# Fitting a minibinder to a TetR-family regulator

How do you grip a surface where greasy side chains lie scattered among charged ones? That is the problem posed by this helical site on a TetR-family transcriptional regulator from Alphaproteobacteria. A binder must cover the nonpolar patches while compensating their polar neighbours for any water it displaces. Every structure and binding outcome here is a computational prediction, not a measurement.

The target: MRVRTQAKRQAIVDIAGSMFLRHGYAQVSMAAVAAEVGGSKGTLYGYFPSKADLFAAFVVQAGEDAFAPLMDAIDKEQDAANTLKALGMNYLRLLLRPKIIAITRLVVSEAGRATDLSAIYFDIGPRRVLDRFIQIFETMKMSGKLVPPDSAQAAREFKALCEAGLYEPVLLGVAGIPSERDMEANVAATVDIMCTRYGPTKSRRRPKAPAKQSSTTRVTRRKKPPDGDVLRQQNDLLPEKAHQEQSYRT

The starting 91-residue minibinder: MTEEERRNRIKGYVSLLLFFFVQAKRSGGKEAEKYFRLMRIVKGDMLDFVDESIEEAKREVEKAKREGDEEKARNYETILEKMKAFFEANA

A model of the two together, with the target as the first chain:
Amino acid sequence: MRVRTQAKRQAIVDIAGSMFLRHGYAQVSMAAVAAEVGGSKGTLYGYFPSKADLFAAFVVQAGEDAFAPLMDAIDKEQDAANTLKALGMNYLRLLLRPKIIAITRLVVSEAGRATDLSAIYFDIGPRRVLDRFIQIFETMKMSGKLVPPDSAQAAREFKALCEAGLYEPVLLGVAGIPSERDMEANVAATVDIMCTRYGPTKSRRRPKAPAKQSSTTRVTRRKKPPDGDVLRQQNDLLPEKAHQEQSYRT
Amino acid sequence: MTEEERRNRIKGYVSLLLFFFVQAKRSGGKEAEKYFRLMRIVKGDMLDFVDESIEEAKREVEKAKREGDEEKARNYETILEKMKAFFEANA
């Protein structure tokens, strides 16, 4: 097999991405992509073994520069409110990019019959975002800056609140992309809720429960959050971050 | 594009590669194979970006030389050599 150039690969991804957005994933064939690029189907399969692989490349290309701010180390000197403000703003900037909105609409329209498409999109975007949020909430919990009983649940709440009132109207096409000011207002309200709900208290002792005579009460120690949301080791494998702090990570 | 923006984009790709590597290590069978396949796609996208950065740096060197801006030309030549070395190491 001949060595392939990055310039030809890039042209294939650009053209295919445009075709997916214009015509929908199901309506685009590998043959049609090859014809639009000006090459053979065989050459195209040399770069991308499947349409799903080509879609994955397009999704990655569309979002990776916006992911970097979400993945940066948090400033240990910054308080919880400012940490969450930066996180929420960077999240909304990623989420509400016109190309990301277009890709999300495409994935939603195909979700009933293109499970590979949805799984690829989810793994590249939403799953990674949520895992990063969980890691940040765990870091703040370990430092005492926020004290959520369940960091994964707090991360899901934060994500949902950042989106509230902004995302769905944009996704459905009944509102335009919000201004930075609109995003800041939403994030500020979210941060206030999160910090009020999970802020450190002067006492963390539970009040003693009243004595009970029931011997049938089972006390089950709660485990960490369910495995689907608790992949807390993603950033532990970044070599540049391994020397910062010995903290619990998933 | 600024050098900071370029560095952040590469950090994003590396972060995604490491994320998929962790998922692959926690998985078995077909699930692990899926993540390794995605890693190859992400590496391809990263190398596409680096190649475009190389081409941009070449254009900026030529432009700076035409304008007689020797310091700018030298700065972009340094960027160009760094990007070429990164491409070679990862290709």
């Amino acid at each position: 097999m001949r060595v392939r150039t990055q310039a030809k690969r890039q042209a294939i991804v650009d053209i295919a991405g445009s075709m997916f957005l214009r015509h929908g994933y199901a309506q685009v064939s590998m043959a049609a992509v090859a014809a639009e690029v000006g090459g053979s189907k065989g050459t195209l399969y040399g770069y991308f073994p499947s349409k799903a692989d080509l879609f994955a490349a397009f999704v990655v290309q569309a979002g990776e520069d916006a992911f970097a701010p979400l993945m940066d180390a948090i400033d240990k000197e910054q308080d919880a409110a400012n940490t969450l403000k930066a996180l929420g703003m960077n999240y909304l900037r990623l989420l509400l990019r016109p190309k990301i909105i277009a890709i999300t609409r495409l994935v939603v329209s195909e979700a009933g019959r293109a499970t590979d498409l949805s799984a690829i999109y989810f793994d590249i975007g939403p799953r990674r975002v949520l895992d990063r949020f969980i890691q940040i909430f765990e870091t703040m919990k370990m430092s005492g800056k926020l004290v959520p009983p369940d960091s994964a649940q707090a991360a899901r709440e934060f994500k949902a609140l950042c989106e509230a009132g902004l995302y769905e109207p944009v996704l459905l096409g009944v509102a335009g992309i919000p201004s930075e000011r609109d995003m800041e207002a939403n994030v500020a309200a979210t941060v206030d809720i999160m910090c009020t709900r999970y802020g450190p208290t002067k006492s963390r002792r539970r009040p003693k429960a009243p004595a009970k005579q029931s011997s049938t009460t089972r006390v089950t120690r709660r485990k960490k959050p369910p495995d689907g949301d608790v992949l807390r080791q993603q950033n532990d494998l970044l070599p540049e971050k391994a020397h910062q702090e010995q903290s619990y990570r998933t | 594009m600024t050098e900071e923006e370029r560095r952040n984009r590469i950090k994003g790709y590396v972060s995604l590669l490491l994320f998929f590597f962790v998922q692959a290590k926690r998985s078995g069978g077909k699930e692990a194979e899926k993540y390794f396949r995605l890693m190859r796609i992400v590496k391809g996208d990263m190398l596409d970006f680096v190649d475009e950065s190389i081409e941009e740096a070449k254009r900026e060197v030529e432009k700076a030389k035409r304008e007689g801006d020797e310091e700018k030309a030298r700065n972009y030549e340094t960027i160009l050599e760094k990007m070429k070395a990164f491409f070679e190491a990862n290709a």

Each mutant is made from the current lead, initially this starting design, and compared with it.

## 1. N8K and R26K

What would you expect from N8K and R26K in the binder's first helix? Roughly unchanged binding, probably. Asn8 only grazes target Ala68, whereas Lys8 forms a salt bridge with target Asp72. That aspartate already pairs with binder Lys11, which may explain why another lysine adds little. Position 26 makes no steady contact either way, and neither substitution is kept.

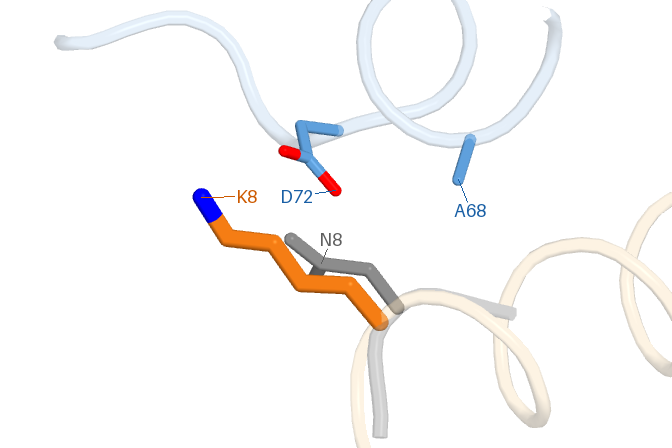
N8K beside target Ala68 and Asp72, with the old side chain gray, the new one orange and target residues blue. In every panel, a dashed line is a polar contact in that particular model; the text follows the consensus of the predictions, so the two can differ.

## 2. F21Y and D45N

Would F21Y in helix 1 and D45N in helix 2 compromise the binder's hold? Unlikely: the predicted hold tightens, and this mutant becomes the current lead.

Asp45 forms a salt bridge with target Arg9 and a hydrogen bond to the backbone of target Gln61. Asn45 instead hydrogen-bonds to that arginine and the backbone of target Ala57, still resting against target Ala57 and Val60. Binder Arg9 and Tyr13 also gain polar bonds to target Glu64. A neutral amide may be easier to bury here than a carboxylate. Position 21 has no steady contact before or after, but the substitutions arrive together, so neither earns sole credit.

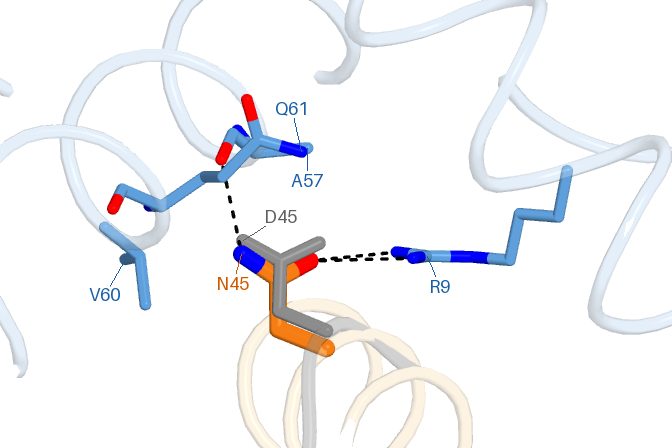
D45N with target Arg9, Ala57, Val60 and Gln61.

## 3. K43R

Does K43R make the binder less sticky? No, it is predicted to be about equally sticky. Neither side chain engages the target from this helix 2 position, and the charge is conserved. Lys43 stays.

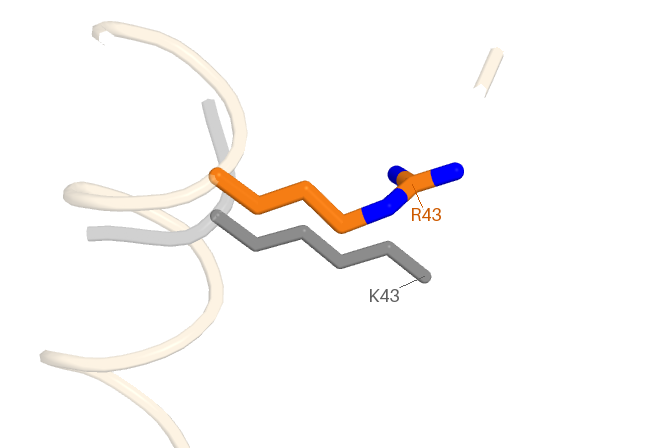
K43R, with no target residue close enough to draw.

## 4. D48I

Any binding penalty from D48I in helix 2? Yes, a predicted penalty, so it is dropped. Asp48 hydrogen-bonds to target Gln6 and forms a salt bridge with target Arg9. Isoleucine lies against both but can make neither bond. The binder shifts, and its Gly44 loses a backbone hydrogen bond to that arginine. The likely cost is covering polar groups without offering them a partner.

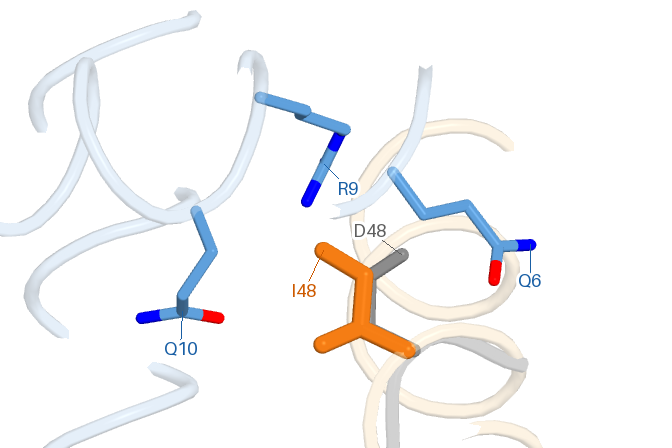
D48I near target Gln6, Arg9 and Gln10, with the old binder laid onto the new pose.

## 5. Y13L and D51R

What should Y13L and D51R do to binding? Expect little change. In helix 1, Leu13 still touches target Glu64 but gives up tyrosine's hydrogen bond to it, along with contact with target Val60. In helix 2, Arg51 reaches target Val3 and Ala7 as well as the Gln6 that Asp51 touches. Gains and losses may cancel, and the current lead stands.

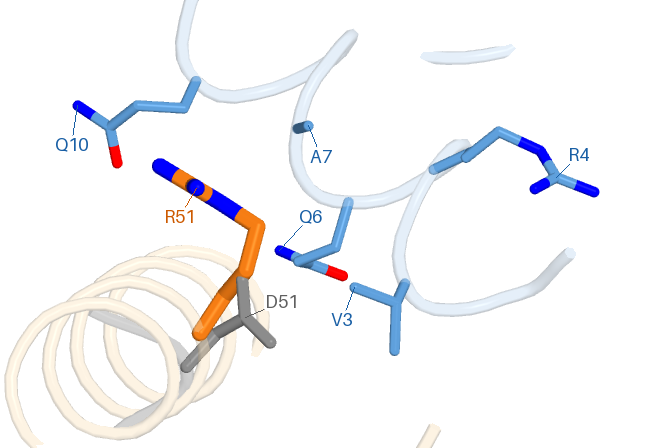
D51R with target Val3, Gln6 and Ala7.

## 6. F20M

Is F20M in helix 1 likely to loosen the hold? No, the modelled hold is much the same. Phe20 lies against target Asp123 and Ile124, while methionine keeps only the isoleucine contact. A shift brings binder Leu38 onto target Ile120, perhaps compensating. Phe20 is retained.

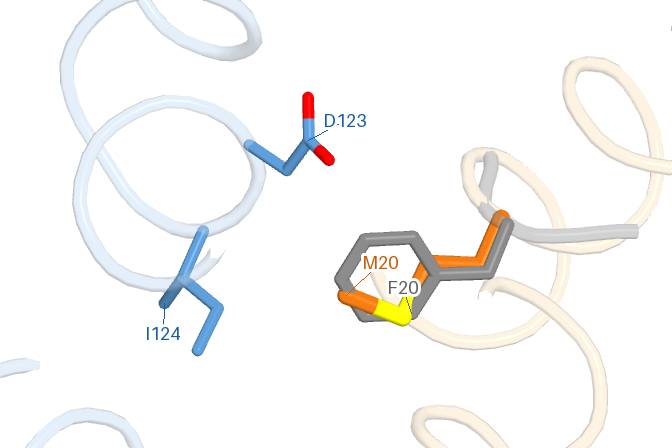
F20M beside target Asp123 and Ile124.

## 7. I41H and N45F

With I41H and N45F in helix 2, does the binder become less sticky? Yes, far less in the prediction, and both are discarded. Ile41 covers target Asp53, Ala56 and Ala57, and its backbone hydrogen-bonds to target Arg9. His41 bonds to the aspartate and touches target Phe48, but leaves the alanines and arginine. Phe45 adds contact with target Val13 while forfeiting asparagine's hydrogen bonds, and the binder moves. The rings may be too bulky for this close approach, though their effects cannot be separated.

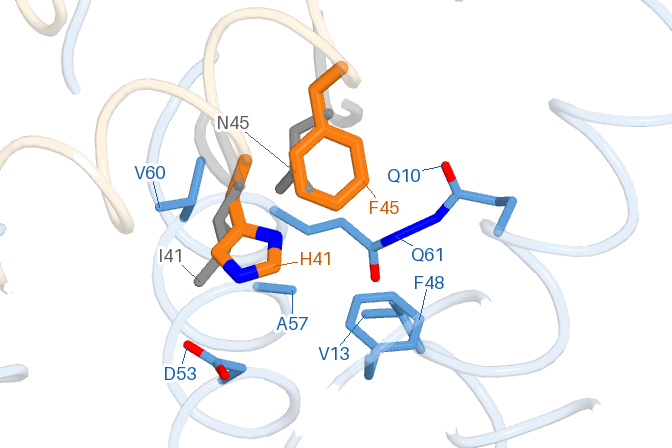
I41H and N45F among target Val13, Phe48, Asp53, Ala57 and Val60.

## 8. E55H and F87I

Do E55H in helix 2 and F87I in helix 3 carry a penalty? None is predicted, and no bonus either. His55 brushes target Val3, where Glu55 has no steady contact. Ile87 loses phenylalanine's contact with target Gln6 and only skims target Arg2. These contacts seem peripheral, and neither substitution is kept.

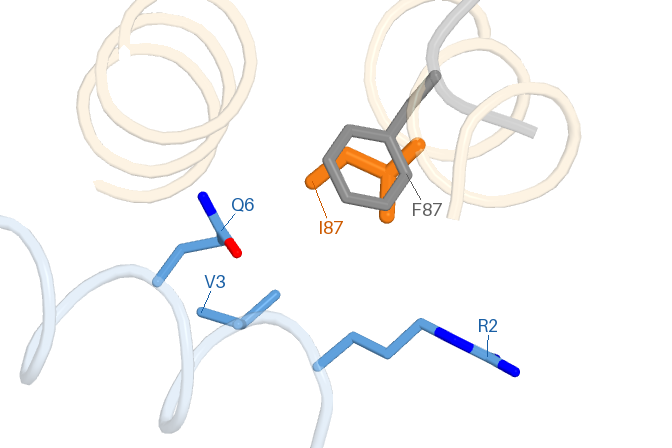
F87I with target Arg2, Val3 and Gln6.

## 9. N8K and V42F

What would you expect from N8K with V42F? Much weaker binding is predicted, so the current lead stays. Binder position 8 trades a glancing touch on target Ala68 for contact with target Asp65. In helix 2, Val42 just reaches target Val60, whereas Phe42 presses on both it and target Ile124. The binder shifts, losing polar bonds to target Glu64 and Tyr35's hydrogen bond to target Asp123. Since mutant 1 tolerates N8K, crowding by the ring is plausible, although V42F is not tested alone.

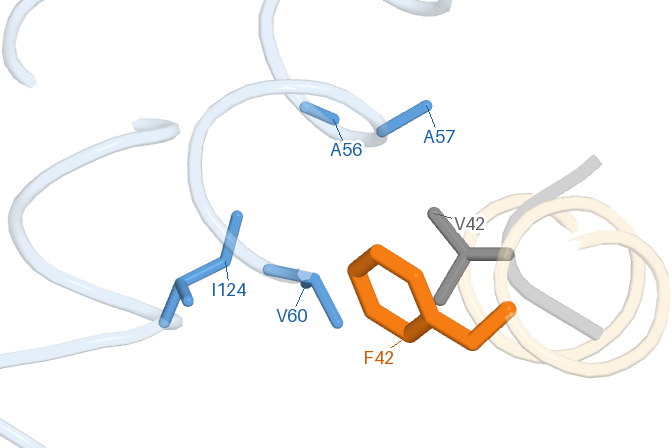
V42F near target Val60 and Ile124, with the old binder laid onto the new pose.

## 10. E52N

Would E52N in helix 2 weaken the hold? Probably not, as the computed hold hardly changes. Asn52 turns glutamate's faint contact with target Gln10 into a hydrogen bond. However, the binder shifts and loses its polar bonds to target Glu64, possibly offsetting the gain. Glu52 stays.

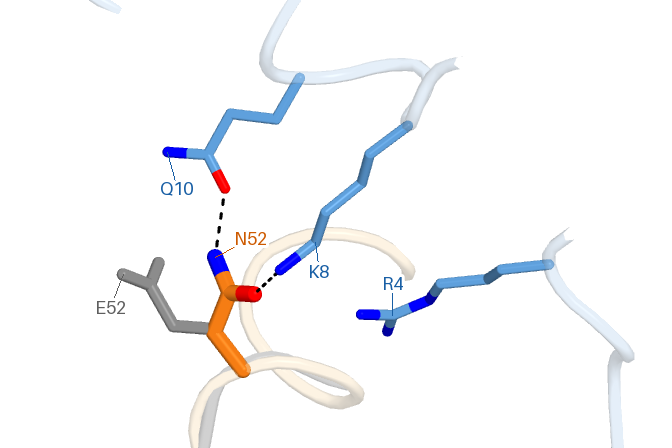
E52N near target Arg4, Lys8 and Gln10, with the old binder laid onto the new pose.

## 11. F87E

Is the F87E mutant less sticky? No, it is modelled as about equally sticky, and is not kept. Glutamate gives up the ring's contact with target Gln6, again suggesting that this helix 3 contact contributes little.

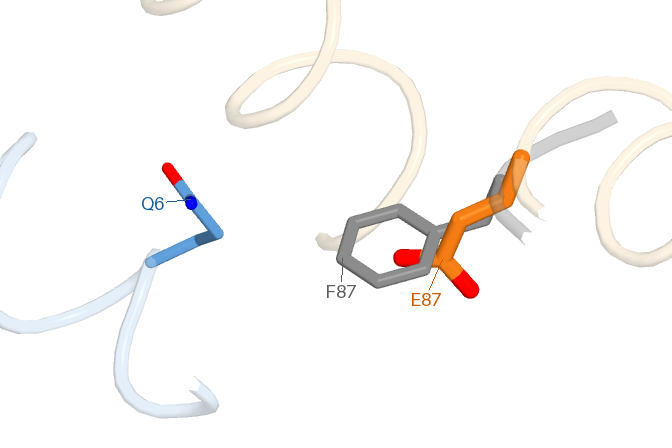
F87E beside target Gln6.

## 12. D48S

Any penalty from D48S? None: the prediction is a bonus, and this mutant becomes the current lead.

Ser48 gives up aspartate's salt bridge with target Arg9 and contact with target Gln10, but hydrogen-bonds to target Gln6 through both side chain and backbone. The binder resettles, improving despite the loss of its polar bonds to target Glu64. Read alongside D48I, this suggests that the charge is dispensable here, provided a small polar residue satisfies the target's Gln6.

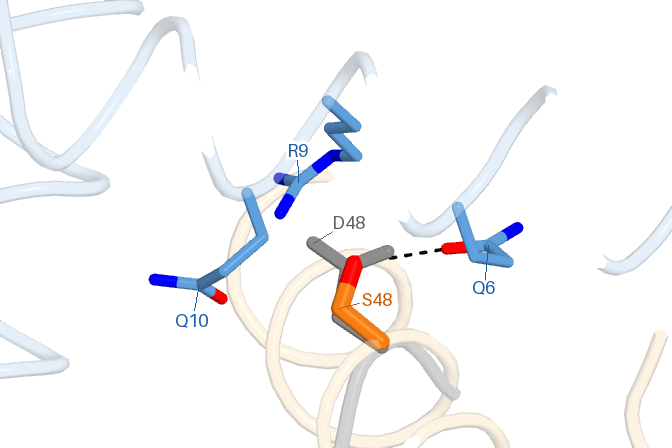
D48S near target Gln6, Arg9 and Gln10, with the old binder laid onto the new pose.

## 13. E3W and N90H

What should happen with E3W and N90H, at opposite ends of the binder? Expect similar binding. Position 3 stays off the target, while His90 gains a contact with target Leu237 that asparagine lacks. That contact appears to add little, and neither substitution carries forward.

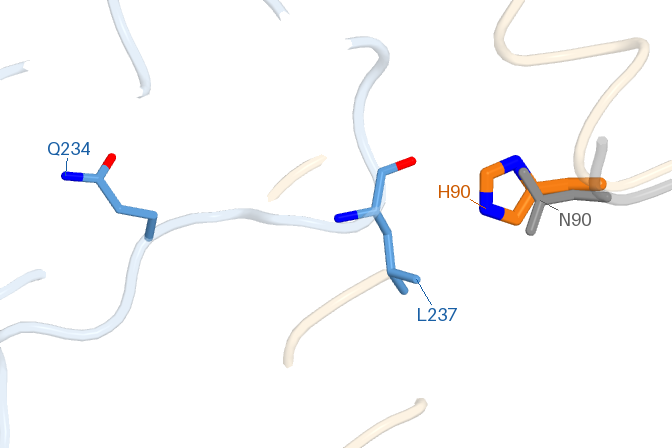
N90H with target Gln234 and Leu237.

## 14. L18N

Would L18N in helix 1 compromise the hold? Unlikely: the predicted hold stays level, although the pose shifts. Neither residue makes a lasting target contact, and Leu18 remains.

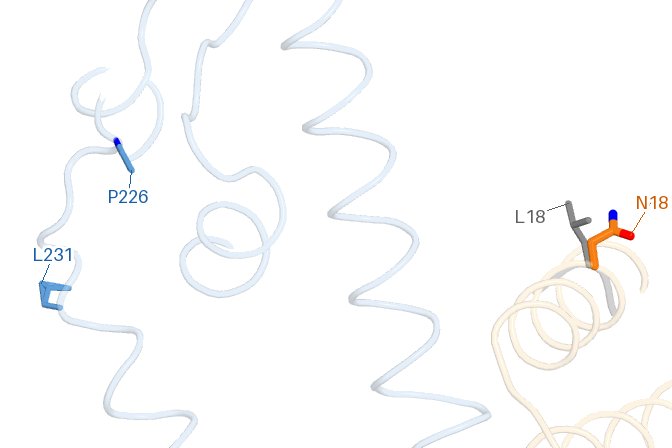
L18N with target Pro226 and Leu231.

## 15. S15N and F86L

Do S15N and F86L leave the binder less sticky? No, computed stickiness is about equal. In helix 1, serine and asparagine both merely graze target Met71. In helix 3, Leu86 loses phenylalanine's contact with target Leu237, apparently at little cost. The current lead is unchanged.

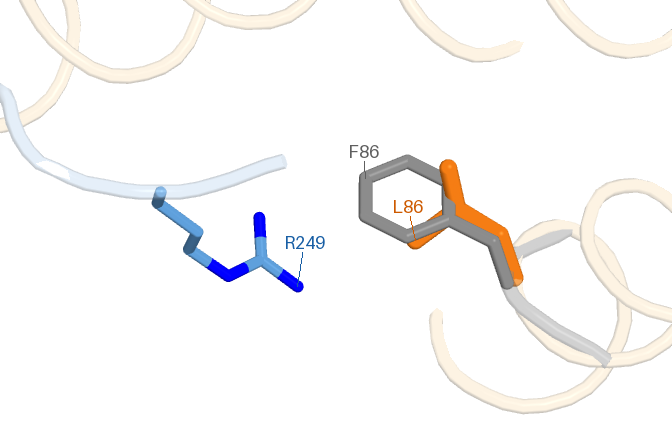
F86L near target Arg249, with the old binder laid onto the new pose.

## 16. I54D and F87Y

Is there a penalty for I54D and F87Y? Yes, a large predicted one, and both are dropped. Tyr87 loses phenylalanine's contacts with target Arg2 and Gln6, and binder Asp51 also leaves that glutamine as the pose shifts. Earlier substitutions at position 87 are tolerated, so these contacts explain little. Position 54, in helix 2, has no steady target contact either way. A charge there might disrupt the binder's own packing, but this pair cannot establish that.

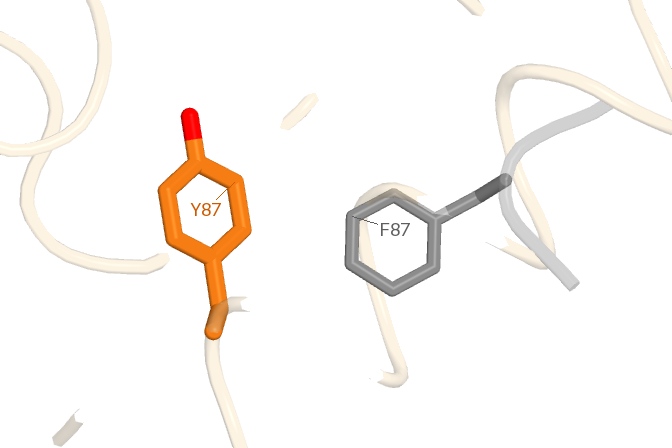
F87Y with the old binder laid onto the new pose and no target residue close enough to draw.

## 17. N75F

What would you expect from N75F in helix 3? Roughly unchanged binding is the prediction. The pose shifts, but neither the amide nor the ring finds a steady partner on the target. Asn75 stays.

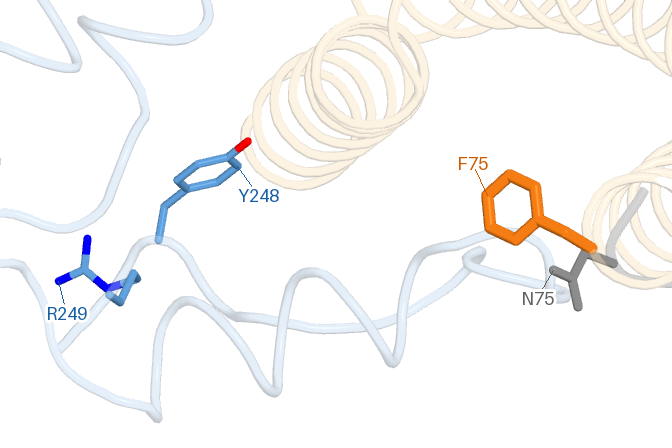
N75F with target Tyr248 and Arg249.

## What this target wants

The best design is mutant 12, carrying F21Y, D45N and D48S. It has a confidently modelled interface and is predicted to bind far better than the start.

Its sequence: MTEEERRNRIKGYVSLLLFFYVQAKRSGGKEAEKYFRLMRIVKGNMLSFVDESIEEAKREVEKAKREGDEEKARNYETILEKMKAFFEANA

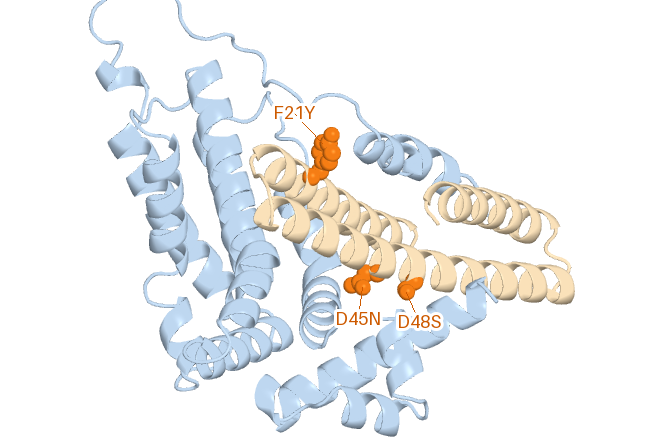
The final complex, with the target pale blue, the binder pale orange and the side chains of F21Y, D45N and D48S as orange spheres.

The binder's first two helices carry most of the interface. In helix 1, Tyr13, Leu16, Phe19 and Phe20 lay largely nonpolar side chains across target Val60, Ile124, Arg127 and Arg128. Around them, binder Lys11, Arg26, Lys34 and Arg37 pair with target Asp72, Asp131, Asp123 and Asp53, respectively.

Along helix 2, the predictions favor aliphatic Ile41 and Val42 against the target's alanines and Val60, followed by compact, neutral hydrogen-bonding residues. These are Asn45 (introduced alongside Tyr21) facing target Arg9, and Ser48 facing target Gln6. The predictions disfavor isoleucine at binder position 48 and, on the less certain evidence of paired substitutions, rings at 41, 42 and 45 or an acid at 54.